Scientist: What is the target?

Colleague: It is HicA, the toxin of a toxin-antitoxin pair from Thermococcus, or possibly one domain of it. The site covers a face of its strands, plus nearby loops and helices.

Scientist: The target sequence is: MPMKRDHLVSTLTSKGFQKVTNRDHDWFFFVDPHTGEVYTQIRTKLSRGKKYKTLSDDLLQKIRRQLKFENKKQFTDYIKCTYTHVDHYNSLKQRGLI

The starting binder is this nanobody: QVQLVESGGGLVQAGGSLRLSCAASGYTIDDYVHGWFRQAPGKEREGVAAMVDGGSLLLYADSVKGRFTISRDKGKNTVYLQMDSLKPEDTATYYCAAYPQDDDSGKYEHWGQGTQVTVSS

The two are predicted to dock like this:
């Protein structure tokens, strides 16, 4: 299901990702909920501009994979706030990804 | 051989400044992700700053944002951490670390020996 770019940006910045902008993209990096460390390997980027106001299902699955959510349900639960910043930290740690 | 050597640590009064250097050898610094980490006695090591994509992306932990600045000098193959408005809670051993930009694991495989920063009241 497509979703609005601004909704995803708001979710990421409120739930454990630091937004950093360069000339071409907005980048999002996962932040340790306990120490504030930024994990440079858990990241995605979003293009800016009017043609990117809505994110396709294919792009959302790419973003999910880059942010290391295990499946579509887990990513949906994250967006719906039933899967938390700490939950994702625990998942990444248990899987040796951080 | 990849090597990282930190320098610039010392004793400083609260509110003061220090600049840490991380001299890198065996690789070109823009090809690697660089992180600055710190560890105080009895605490877990924590990342405080990182440089990604040849310096186009700079990242900071909330606790140091606005006070610390990561930078580099390509000619000297050196990464820096400028630390301003230092507080006693910044007291720690500071480490620089790196891994290749294209390494999907993101594991910091290369570490310096550390440099002590002590901030007195």
């Amino acid at each position: 299901m497509p979703m609005k770019r601004d909704h995803l940006v708001s979710t990421l910045t409120s739930k454990g990702f630091q937004k950093v902008t360069n000339r071409d993209h907005d980048w999002f990096f996962f932040v340790d909920p306990h120490t504030g460390e930024v994990y440079t390997q858990i990241r995605t980027k979003l293009s800016r501009g009017k043609k990117y106001k809505t994110l396709s299902d294919d792009l959302l699955q790419k973003i999910r994979r880059q942010l290391k959510f295990e499946n579509k349900k887990q990513f949906t639960d994250y967006i719906k706030c039933t899967y938390t910043h700490v939950d994702h930290y625990n998942s990444l740690k248990q899987r040796g990804l951080i | 051989q990849v090597q990282l050597v930190e320098s610039g640590g010392g004793l400083v009064q609260a509110g003061g400044s220090l600049r840490l250097s991380c001299a890198a050898s065996g690789y070109t610094i823009d090809d690697y992700v660089h992180g600055w980490f710190r560890q105080a006695p009895g605490k877990e090591r924590e990342g405080v700053a990182a440089m990604v994509d040849g310096g186009s992306l700079l990242l900071y932990a909330d606790s140091v944002k606005g006070r610390f600045t990561i930078s580099r000098d390509k000619g000297k193959n050196t990464v820096y951490l400028q630390m301003d408005s230092l507080k006693p809670e910044d007291t720690a051993t500071y480490y620089c670390a790196a891994y290749p930009q294209d390494d999907d694991s993101g594991k910091y495989e290369h570490w310096g020996q550390g440099t002590q920063v002590t901030v007195s009241s």

Colleague: We number sequentially along each chain, without an antibody scheme. Every structure is a prediction, and every binding outcome is computed from those structures rather than measured. Each mutant is compared with the working design, the best so far.

At the start, the binder's CDR2 rests L57 on target V20, N22, W27 and F29, and L59 on V20, F29 and V38. Binder V33, V52 and Y99 meet target T40.

Scientist: Does the swap G106Y in CDR3 tend to improve or spoil binding?

Colleague: It is predicted to spoil it badly. G106 only grazes target Q41, and with tyrosine the complex cannot be modelled reliably. The loop may need glycine's flexibility or small size here.

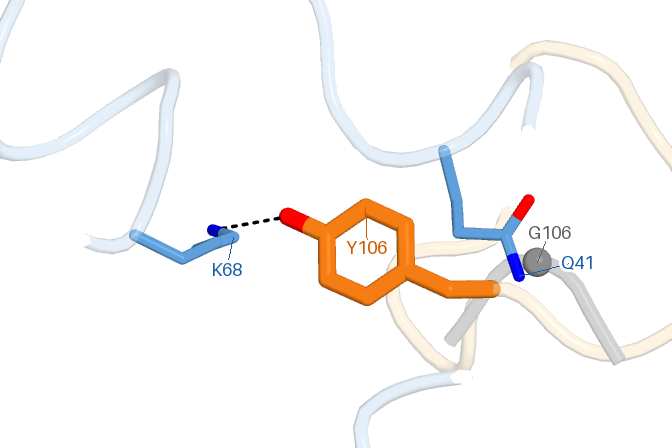
G106Y near target Q41 and K68, with the old side chain gray, the new one orange and target residues blue. The close-ups each come from a single predicted structure, whose polar contacts are dashed; only those that persist from model to model count as bonds in the text.

Scientist: Is Y99R, also in CDR3, bad news for binding?

Colleague: No, the predicted news is neutral. Tyrosine and arginine both hydrogen-bond to target T40, which may be why little changes. We keep tyrosine.

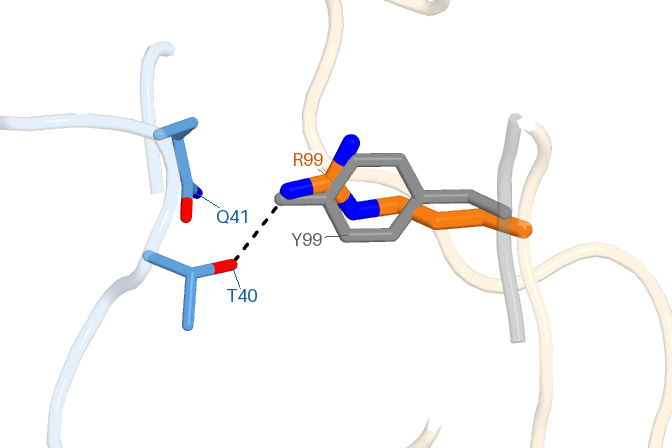
Y99R with target T40 and Q41.

Scientist: What's the binding verdict on L59F in CDR2?

Colleague: Unfavorable: much weaker predicted binding. Leucine fits against target V20, F29 and V38, whereas phenylalanine yields no dependable pose. A rigid ring may fit this greasy patch less well than a branched chain.

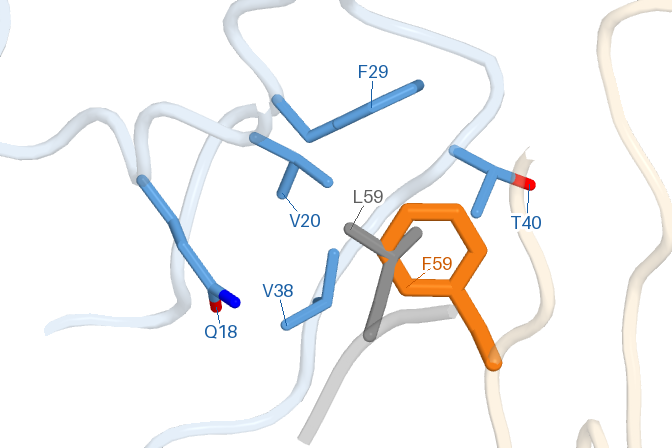
L59F with target Q18, V20, F29, V38 and T40.

Scientist: Does L59G improve binding or spoil it?

Colleague: It spoils it severely in the prediction. Glycine removes the side chain covering that patch, and the placement is again uncertain. With both a larger and a smaller residue faring poorly, leucine's shape seems to matter.

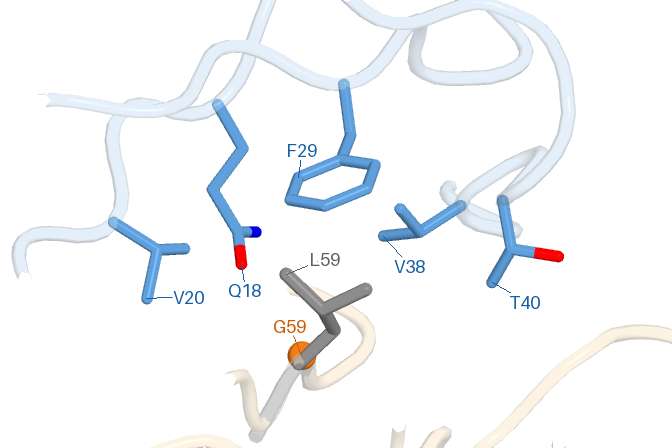
L59G laid onto the working design's pose, with target Q18, V20, F29, V38 and T40.

Scientist: Is Y108S in CDR3 bad news?

Colleague: Yes, predicted binding suffers greatly. Y108 only brushes target T40, yet the serine mutant has no reliable pose. So light a contact doesn't explain the loss; perhaps the ring supports the loop itself.

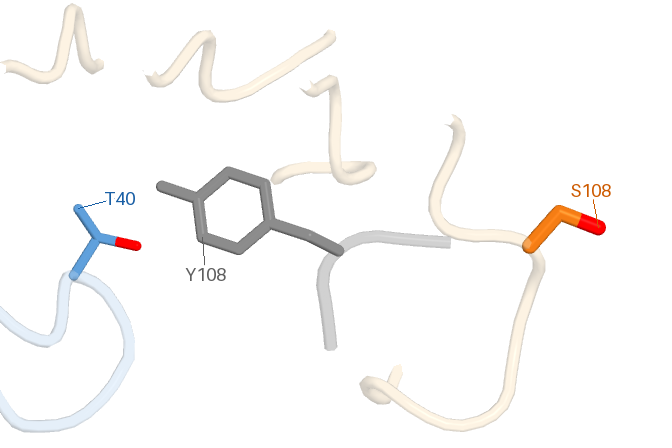
Y108S laid onto the working design's pose, with target T40.

Scientist: What's the verdict on S105R in CDR3?

Colleague: Indifferent: no real change is predicted. Serine and arginine each just skim target Q41, so the added charge apparently finds no partner. Serine stays.

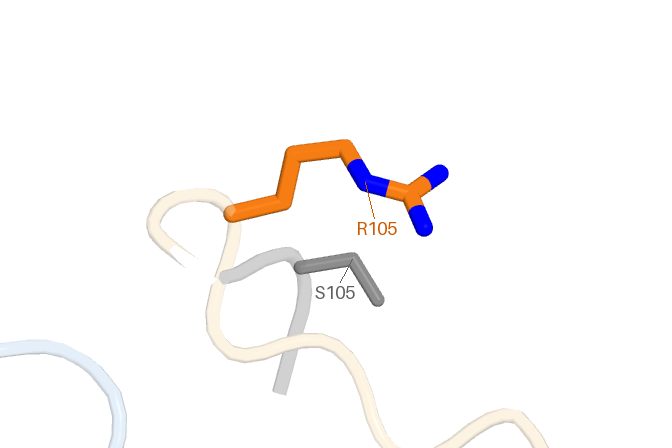
S105R, with no target residue close enough to be drawn.

Scientist: Does its neighbor's swap, D104F, help or hurt?

Colleague: It seems to do neither in the prediction. D104 has no consistent contact, while phenylalanine lies against target R43 and Q66 and hydrogen-bonds to K68 through its backbone. Binder E44 gains a salt bridge to target K93, binder V52 meets F29, and binder Y99 bonds to the T40 backbone, though binder V33 leaves T40. Extra contacts need not mean a better design, and we keep aspartate.

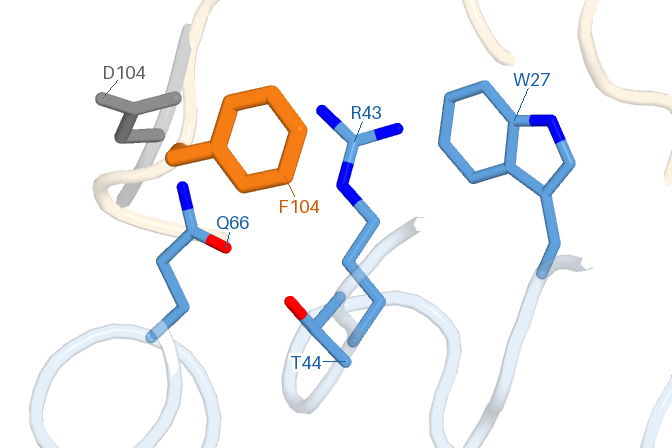
D104F with target W27, R43, T44 and Q66, the old binder laid onto the new pose.

Scientist: Is K107G in CDR3 bad news?

Colleague: No, good news: predicted binding rises. The lysine has no steady partner and the glycine only grazes target Q41, but the whole pose shifts. Binder A50 takes over from V33 and V52 against target T40, V52 meets target W27, and binder L59 leaves V20. The salt bridge from binder E44 to target K93 appears here too.

Removing a long, positive side chain may let the loop settle against a site rich in lysine and arginine. This mutant becomes the working design.

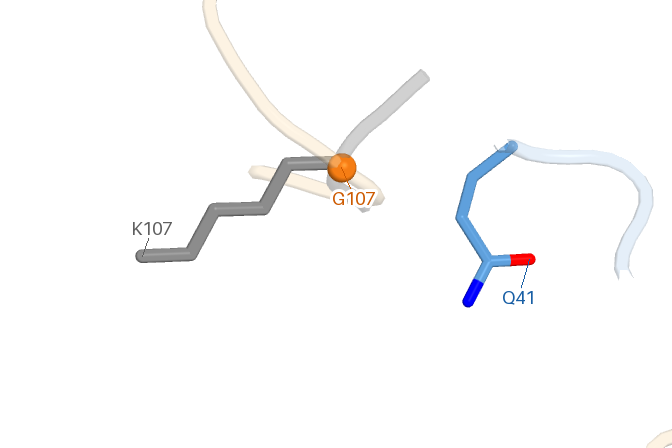
K107G with target Q41, the old binder laid onto the new pose.

Scientist: What's the verdict on D103T in CDR3?

Colleague: Indifferent: predicted binding is about the same. Aspartate hardly reaches target R43, while threonine hydrogen-bonds to it through the backbone. Binder Q101 gains contact with target W27 and binder S105 a backbone bond to K68, but binder D104 loses Q66. These changes may offset one another, and D103 stays.

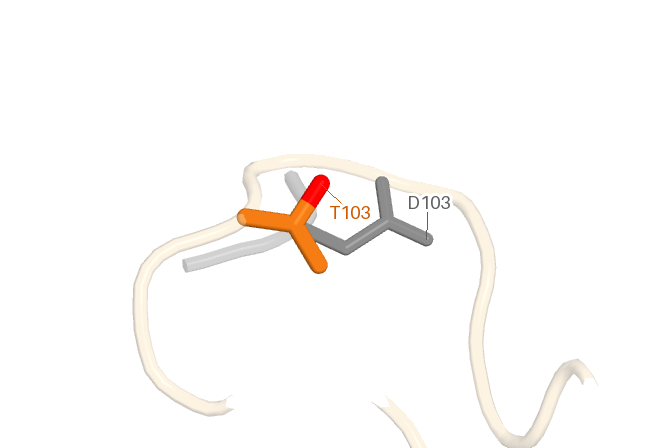
D103T, with no target residue close enough to be drawn.

Scientist: Do D53N in CDR2 and Q101D in CDR3 together improve or spoil binding?

Colleague: They are predicted to spoil it badly. In the working design, D53 hydrogen-bonds to target N22 and leans on W27, while the Q101 backbone bonds to target R43. The mutant has no trustworthy pose, and this pair alone cannot tell us which swap is responsible.

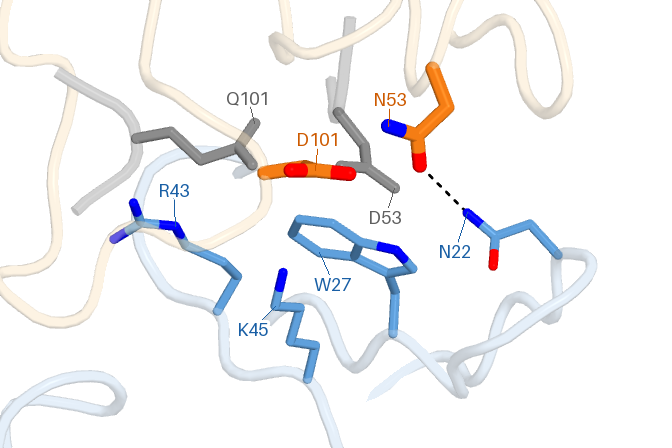
D53N and Q101D with target N22, W27, R43 and K45.

Scientist: Is combining Y99R with D103T bad news?

Colleague: Yes, predicted binding falls sharply. In the shifted pose, Y99 bonds to the backbone of target T40, rests on Q41 and bonds to R43, which D103 just brushes. With both swaps, no convincing pose emerges.

D103T alone is neutral on this design, so suspicion falls on the arginine or the combination. Y99R is tolerated in the starting design, but here it may bring a positive charge too near target R43.

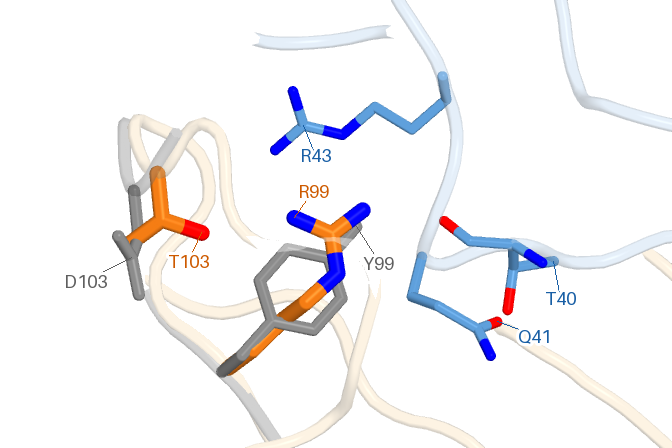
Y99R and D103T laid onto the working design's pose, with target T40, Q41 and R43.

Scientist: What's the verdict on D53N alone?

Colleague: Unfavorable: far weaker predicted binding. The pose that holds D53 against target N22 and W27 gives way to an uncertain one. Asparagine is almost the same size, so the negative charge, or having two oxygens to accept hydrogen bonds, probably matters. This swap is enough to account for the loss with Q101D, whose own effect remains unknown.

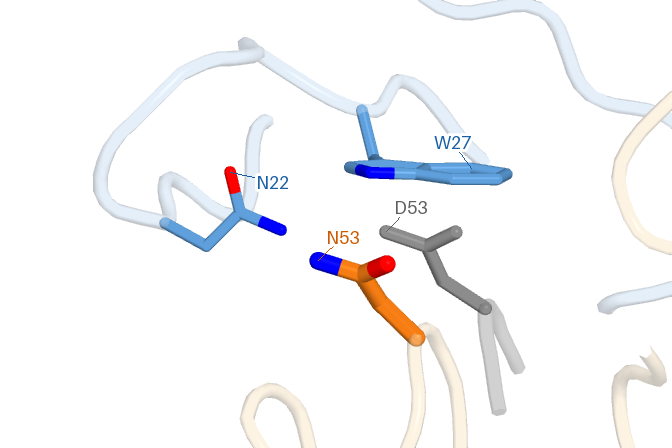
D53N with target N22 and W27.

Scientist: Do Y99D and Q101E together help or hurt?

Colleague: They help greatly in the prediction. D99 trades tyrosine's contacts with target T40, Q41 and R43 for a salt bridge to R43. E101 trades glutamine's backbone bond to R43 for a salt bridge to target K45 and contact with W27. Binder D53 also gains a salt bridge and a backbone bond to target R23.

There are costs: binder E46 comes near the like charge of target E37, binder G47 loses its backbone bond to E37, and binder V52 and D104 leave target F29 and Q66, respectively. Matching acids to the target's positive residues plausibly outweighs these, though neither swap can be credited alone. Both go into the working design.

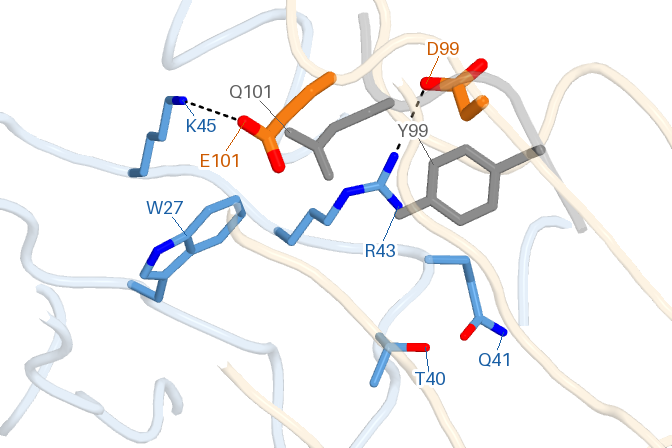
Y99D and Q101E with target W27, T40, Q41, R43 and K45.

Scientist: Is S56T in CDR2, along with Y108D, bad news?

Colleague: Yes, predicted binding suffers heavily. S56 hydrogen-bonds to target N22 and touches R23, and Y108 now bonds to target T40 and lies on Q41. The mutant cannot be placed with confidence. Losing the ring would fit the Y108S result, but threonine's extra methyl could also crowd its neighbors.

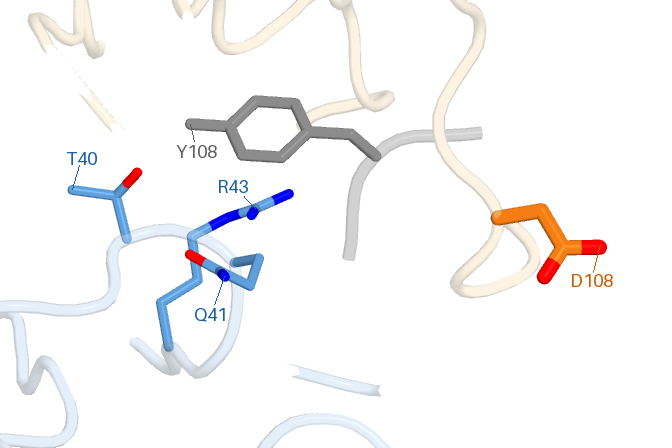
Y108D laid onto the working design's pose, with target T40, Q41 and R43.

Scientist: What's the verdict on L59Y with D103G?

Colleague: Unfavorable: weaker predicted binding. Leucine rests on target F29, whereas tyrosine lies against V38 and T40 instead. Position 103 keeps its backbone bond to target Q66. Binder S56 loses contact with target R23 and binder D104 with K62, although the like-charge encounter of binder E46 and target E37 disappears.

A ring can evidently be accommodated at 59 in this pose, but leaving F29 may be costly. So may losing the charge and backbone restraint of D103. We keep neither swap.

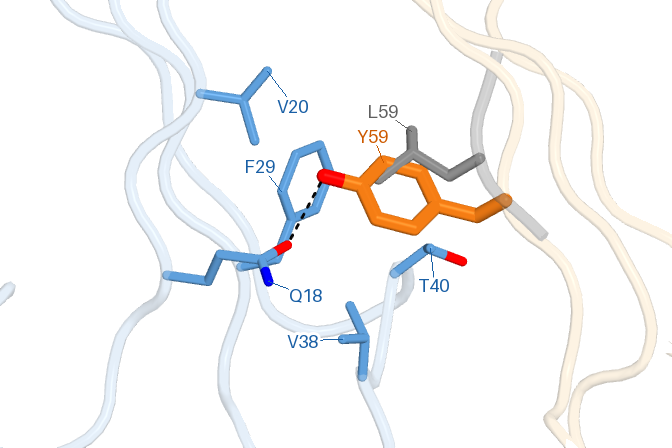
L59Y with target Q18, V20, F29, V38 and T40.

Scientist: Do S56G and D99G together improve or spoil binding?

Colleague: They are predicted to spoil it. G56 gives up serine's hydrogen bond to target N22 and its contact with R23, only grazing N22. G99 loses the salt bridge to target R43 and scarcely reaches it. Binder V33 now meets R43, but binder D53 loses its bonds to target R23 and W27. Two polar anchors seem to loosen at once, so the cost cannot be divided between the swaps.

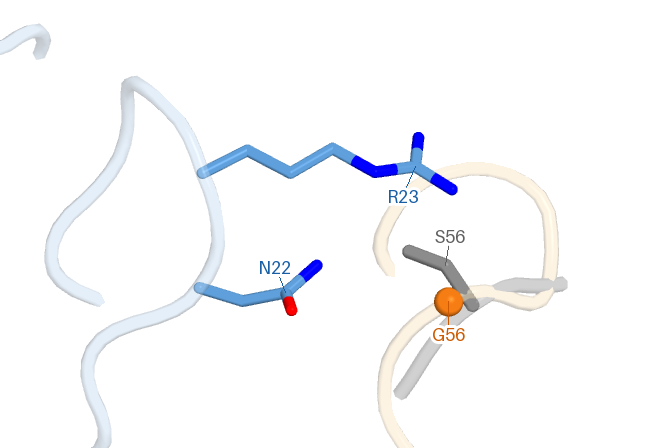
S56G with target N22 and R23.

Scientist: Which design is best overall?

Colleague: The one carrying K107G, Y99D and Q101E. Its interface is confidently modelled, and its predicted binding is far better than at the start.

Its sequence is: QVQLVESGGGLVQAGGSLRLSCAASGYTIDDYVHGWFRQAPGKEREGVAAMVDGGSLLLYADSVKGRFTISRDKGKNTVYLQMDSLKPEDTATYYCAADPEDDDSGGYEHWGQGTQVTVSS

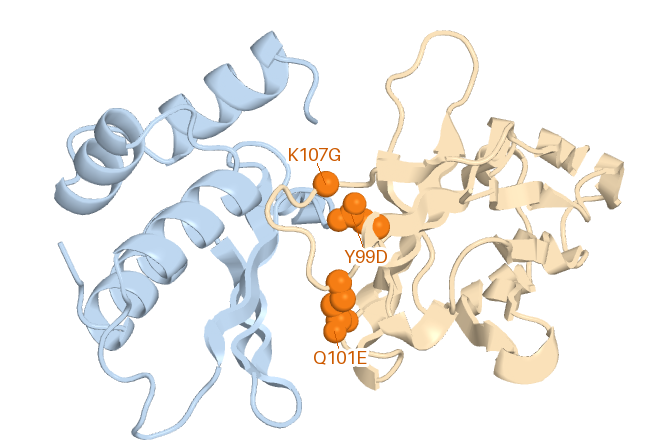
The whole final complex, target pale blue and binder pale orange, with side chains that differ from the start as orange spheres.

Scientist: So what does this target want from a binder?

Colleague: The predictions favor acids placed opposite its positive residues: binder D53 with target R23, D99 with R43, E101 with K45, D104 with K62 and R65, and framework E44 with K93. Placement seems to matter more than charge alone, since the mutants containing Q101D or Y108D fare poorly.

They also favor close-fitting hydrophobic side chains, with binder L57 and L59 on the patch around target F29, V52 on W27 and A50 on T40. Binder S56 supplies a small hydroxyl for target N22, and Y108 a ring and hydroxyl for Q41 and T40. Glycine suits binder positions 106 and 107, the latter bonding through its backbone to target Q41 and R43.

The predictions argue against neutralizing binder D53, replacing L59 with glycine or a ring, shrinking Y108, or adding bulk at 106 or 107. Once binder position 99 faces target R43, a positive charge there also looks best avoided.